# Fitting an antibody to a thioredoxin domain

How do you grip a surface that is both greasy and charged? Our target, a thioredoxin domain-containing protein from unclassified Acidobacteriota, offers a site made mostly of loops, where tryptophan, methionine and phenylalanine sit among lysines and glutamates. A binder has to cover the hydrophobic side chains without stranding the charges.

Target sequence: MAAGEIGSRLPDFSVNDLRGNALSSANFRGKVVLIDFWATWCQPCKKEMPGYQKLADTYGPRGLVVIGFKFDNMPDTEDPLQFAKSIGVHYPLAVATEDVRQRFGGIEGLPTTMIYDRDGILRTKVIGFEYAEKIEQALKPLL

Starting antibody Fv, heavy and light variable domains: VH: QVQLVESGAEVKKPGSSVKVSCKASGGIYALYFASWVRQAPGRGLEWMGRFDHIFGTTNYAQNFPGRVTITADKSTSTVYMELRSLTSDDTAVYYCARLKGMVDLDVWGQGTMVTVSS VL: AIRMTQSPSTLSASVGDRVTITCRASQTDYDFLAWYQQKPGKAPKLLIYDTSKLQSGVPSRFSGSGSGTEFTLTISSLQPDDFATYYCQQDDRNYISTFGQGTRLEIK

Residues are numbered sequentially along each chain. Every structure and outcome here is computed, with each effect judged by comparing modelled interfaces, and nothing is measured.

At the start, heavy Y29, Y32, F33, I54 and M102 gather around target W41 and M74, while heavy F55 lies against target F71 and the E108–L110 loop. Light F32 covers target P44, K47 and F129, and light D50 and R93 form salt bridges to target K47 and E130. Each variant is built on the best design so far, called the template.

Variant 1. Swapped into the template, light D50K and R93H are predicted to impair binding severely. The variant has no reliable pose, so we can only reason from the old contacts. Lysine puts a positive charge where aspartate paired with target K47, and histidine, shorter than arginine and mostly neutral, is probably a poor partner for target E130.

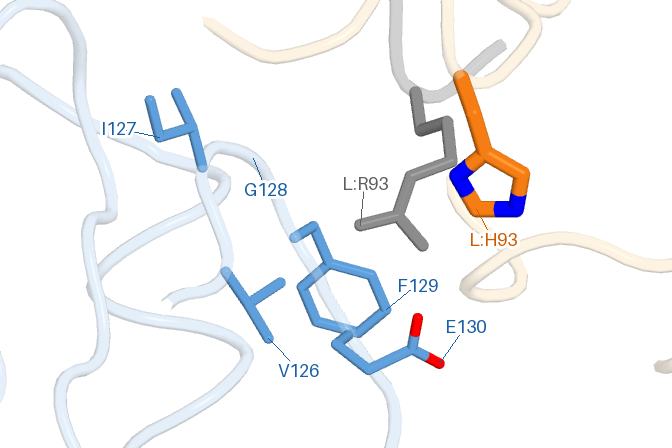
Light R93H near target F129 and E130, with the variant laid onto the template's pose, the old side chain gray, the new one orange and the target blue. Dashes in these pictures mark polar contacts in a single prediction; the text goes by what most predictions agree on, which may be fewer bonds.

Variant 2. With heavy Y29E, heavy I54T and light D29M, the design looks like a far worse binder in the model. No convincing arrangement emerges. Heavy Y29 and I54 both rest on target M74 in the template, with I54 also reaching W41, so more polar replacements may spoil that hydrophobic cover. Light D29 only grazes target Y131.

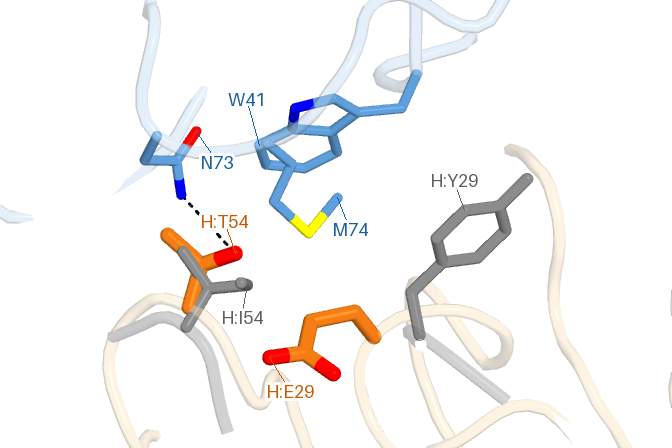
Heavy I54T and Y29E, with target W41, N73 and M74.

Variant 3. We try heavy Y29S with light D50M and R93E, and predicted binding drops sharply. The model cannot place this antibody with confidence. Serine lacks the ring that meets target M74, methionine cannot form a salt bridge with target K47, and glutamate would face target E130 with a like charge. Any of these could contribute.

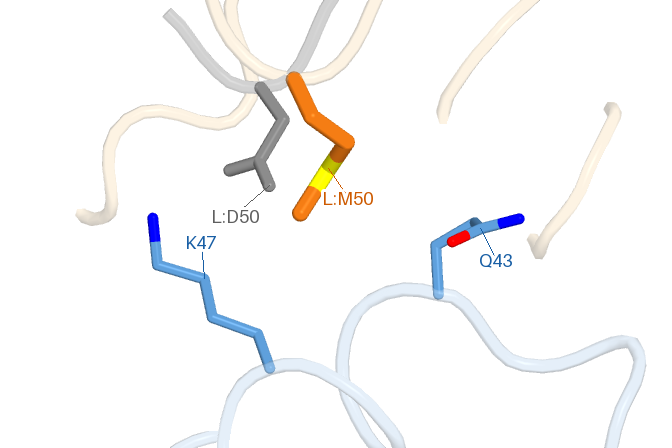
Light D50M, with target Q43 and K47.

Variant 4. It would seem that heavy D104S and light D29G leave predicted affinity much lower. The pose becomes uncertain, and the old contacts don't explain why: heavy D104 has no lasting contact with the target, and light D29 merely brushes target Y131. These aspartates might help shape their own loops, but that is a guess.

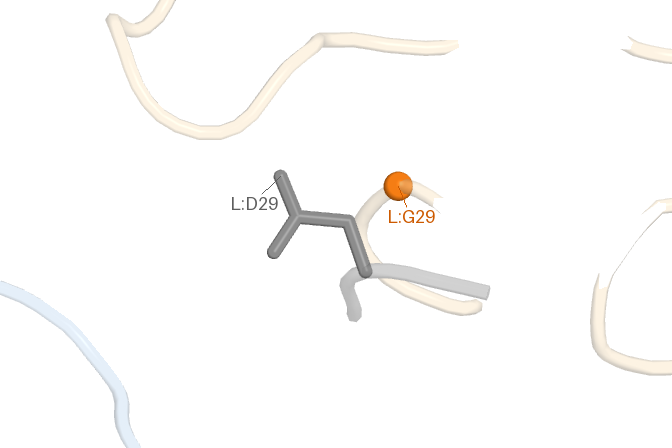
Light D29G, with no target residue close enough to draw.

Variant 5. Next come heavy F55K, light F32Y and light D50Q. The predicted call is greatly reduced binding, with no dependable pose. Lysine replaces the flat ring lying against target F71 and E108–L110, tyrosine adds a hydroxyl to the ring covering target P44, K47 and F129, and glutamine removes the charge that pairs with K47. Their effects cannot be separated.

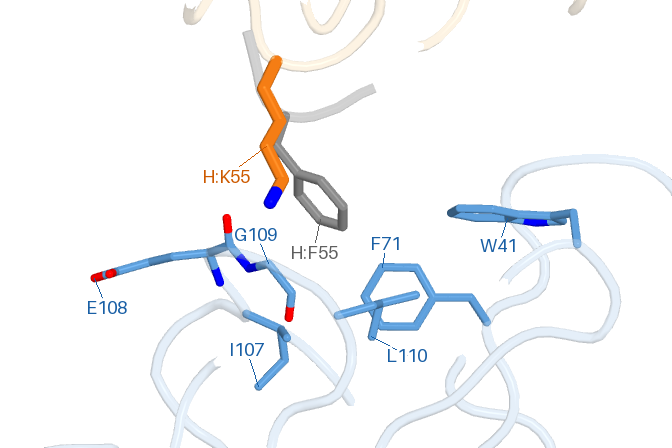
Heavy F55K, laid onto the template's pose, with target W41, F71 and I107–L110.

Variant 6. If heavy G101E and light Y49Q are introduced, binding is expected to improve. Glycine offers just a backbone hydrogen bond to target Q43. Glutamate keeps it, packs against target W41 and Q43, and adds a salt bridge to K46 and a hydrogen bond to T77, apparently enough to offset the like charge of nearby target E78. Light position 49, in the framework, only skims Q43 before and after. The contacts point to G101E, though it is not tested alone. Both mutations enter the template.

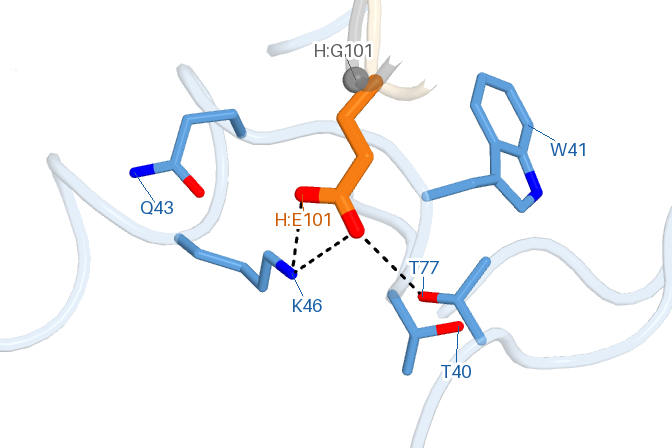
Heavy G101E, with target T40, W41, Q43, K46 and T77.

Variant 7. Put into the new template, heavy F55G with light Y30W and D50E badly impairs modelled binding. Glycine gives up all of the ring's contacts with target W41, F71 and E108–L110. Light E50 keeps a hydrogen bond to target Q43 but loses the K47 salt bridge, so the same charge on a longer arm is no substitute here. Heavy E101 also lets go of target T77. Light W30 trades a faint touch on target Y131 for packing on P44 and F129, which evidently cannot compensate.

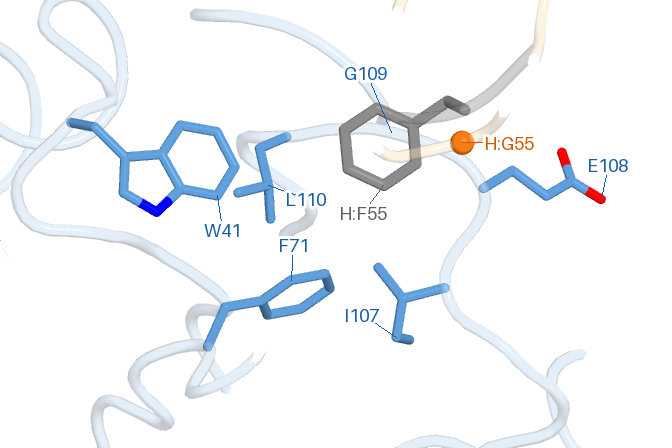
Heavy F55G, with target W41, F71 and I107–L110.

Variant 8. The heavy I54T, light D50S and light R93A variant looks like a worse binder than the template in the prediction. Threonine leaves target M74, which heavy F33 picks up, and instead meets target W41 and F71 and hydrogen bonds to N73. Serine and alanine, however, forfeit the salt bridges to target K47 and E130. Those losses seem the likelier cause.

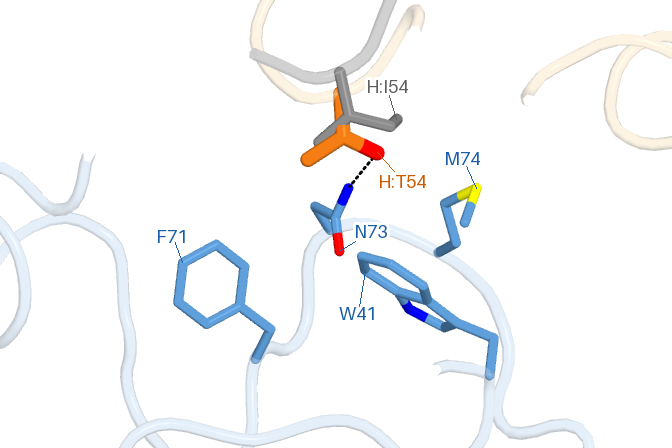
Heavy I54T, with target W41, F71, N73 and M74.

Variant 9. We try heavy Y32F, heavy F55W and light Y30R, and binding falls steeply, per the model. Heavy F32 still packs on target M74. Tryptophan loses target W41 but keeps F71 and E108–L110, adding packing and a hydrogen bond to the backbone of I107. Light R30 gains a backbone hydrogen bond to target K47 and packing on F129, while heavy E101 loses its bond to target T77. The contacts hardly account for so large a fall, though arginine near K47 may be electrostatically awkward.

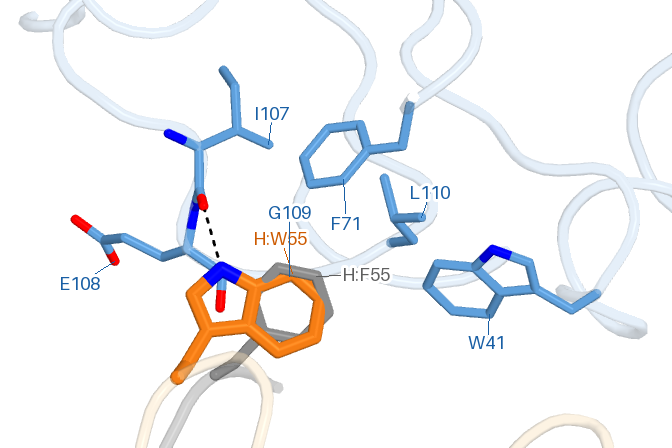
Heavy F55W, with target W41, F71 and I107–L110.

Variant 10. Heavy Y29I, heavy F55D and light Y95L seem to leave computed affinity far lower. No trustworthy pose remains. Three aromatic rings go at once: heavy Y29 from target M74 and P75, heavy F55 from beside target F71, and light Y95 from target P44. Aspartate could clash in charge with target E108, and leucine has no hydroxyl to continue Y95's hydrogen bond to the target L110 backbone.

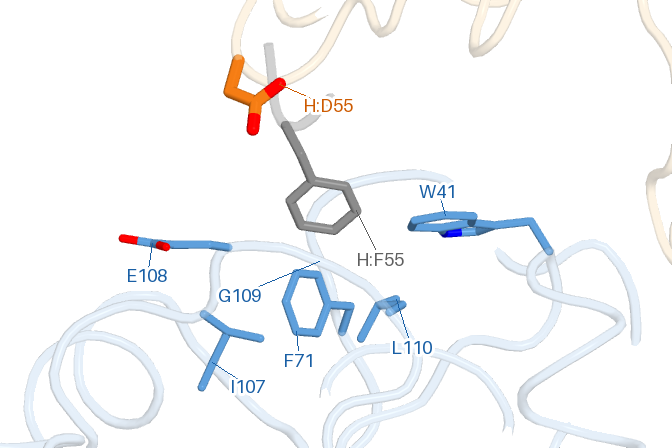
Heavy F55D, laid onto the template's pose, with target W41, F71 and I107–L110.

Variant 11. Now for heavy F33P, heavy F55T and light Y30F. The prediction is much weaker binding, and the antibody finds no settled position. Proline removes a ring from target W41 and may distort its own loop, while threonine is probably too small to span target F71 and E108–L110. Light Y30 has little contact to lose, so suspicion falls on the heavy chain.

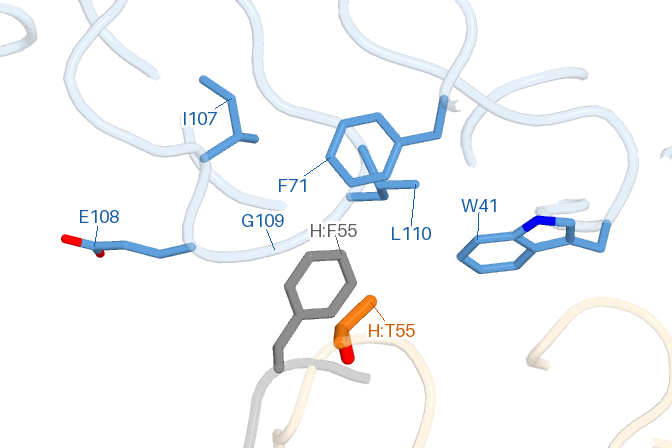
Heavy F55T, with target W41, F71 and I107–L110.

Variant 12. If heavy I54V, heavy V103I and light Y30A go in, the model expects binding to improve. Heavy position 54 shifts its packing from target M74 to W41, and heavy I103 stays on target Q43 and P44 with one more carbon. Light A30 gives up only a glancing contact with target Y131. A snugger hydrophobic fit is plausible, but no single mutation can take the credit. All three join the template.

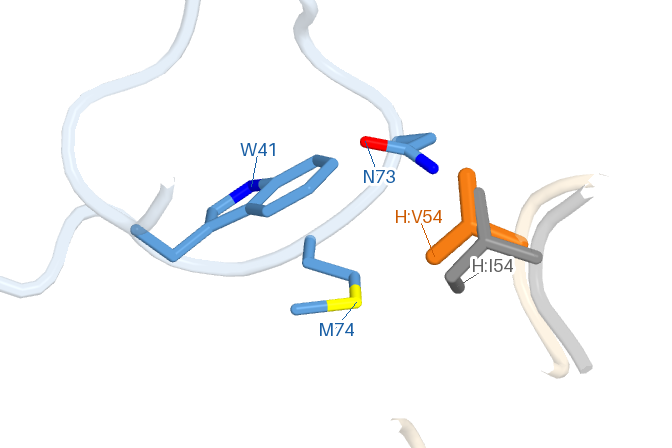
Heavy I54V, with target W41, N73 and M74.

Variant 13. Swapped into this template, heavy V54I, heavy E101Q and light R93V strongly impair predicted binding. Glutamine keeps the packing on target W41 and the backbone bond to Q43, but loses the links to K46 and T77. Light V93 still touches target F129 but cannot pair with E130. Heavy I54 regains target M74 as heavy Y29 loses it, and heavy M102 picks up target P44. With the packing mostly rearranged, the two missing salt bridges are the likeliest explanation.

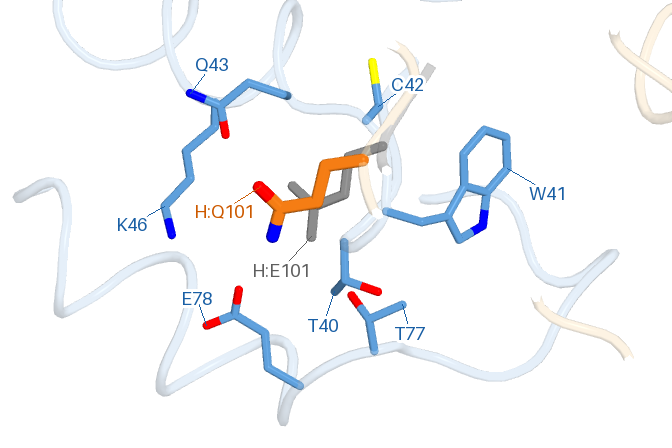
Heavy E101Q, with target W41, Q43, K46, T77 and E78 among the residues drawn.

Variant 14. The heavy L105M, light D91T and light D92H variant looks like a better binder in the model. None of these positions holds a steady target contact, before or after. Elsewhere, heavy F33 gains target M74 and light Q49 hydrogen bonds to target Q43, while heavy M102 loses target L110. The effect is presumably indirect, perhaps through loop shape or reduced negative charge. All three mutations are kept.

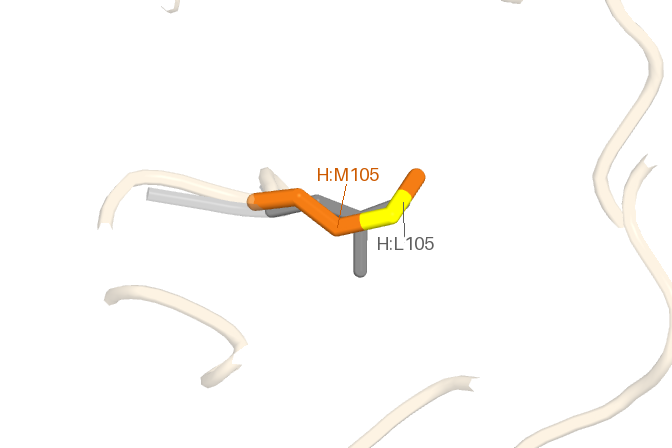
Heavy L105M, with no target residue close enough to draw.

Variant 14 is the best design overall, with a confidently modelled interface and far better predicted binding than the start. It carries heavy I54V, G101E, V103I and L105M, and light Y30A, Y49Q, D91T and D92H.

Final sequence: VH: QVQLVESGAEVKKPGSSVKVSCKASGGIYALYFASWVRQAPGRGLEWMGRFDHVFGTTNYAQNFPGRVTITADKSTSTVYMELRSLTSDDTAVYYCARLKEMIDMDVWGQGTMVTVSS VL: AIRMTQSPSTLSASVGDRVTITCRASQTDADFLAWYQQKPGKAPKLLIQDTSKLQSGVPSRFSGSGSGTEFTLTISSLQPDDFATYYCQQTHRNYISTFGQGTRLEIK

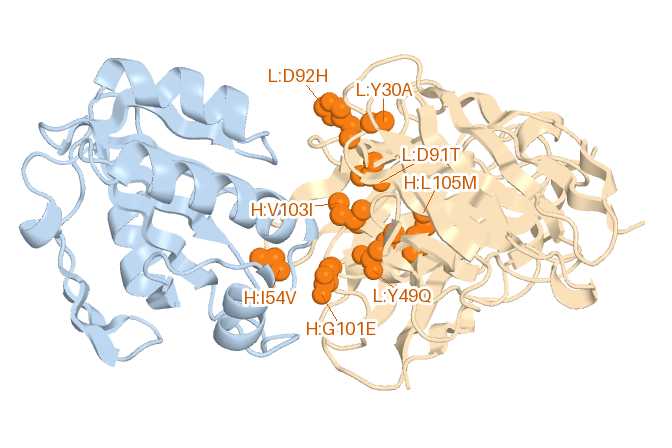
The whole final complex, with the target pale blue, the binder pale orange and the side chains that differ from the start as orange spheres.

So what does this target want? The predictions favor hydrophobic cover for target W41 and M74, supplied by aromatics at heavy 29, 32 and 33, valine at heavy 54 and methionine at heavy 102. They favor phenylalanine at heavy 55 against target F71 and E108–L110. Around target P44, they favor heavy I103, light F32 and light Y95, whose hydroxyl can reach the target L110 backbone. They also favor three charge pairs: heavy E101 with target K46, light D50 with target K47, and light R93 with target E130. Light 30 can be as small as alanine.

The changes to avoid are those that break these pairs, replace heavy F55 or strip the rings from around target M74. Even residues with little contact, such as heavy D104 and light D29, deserve care. Because every variant combines mutations, these are patterns across predictions, and no single residue's contribution is established.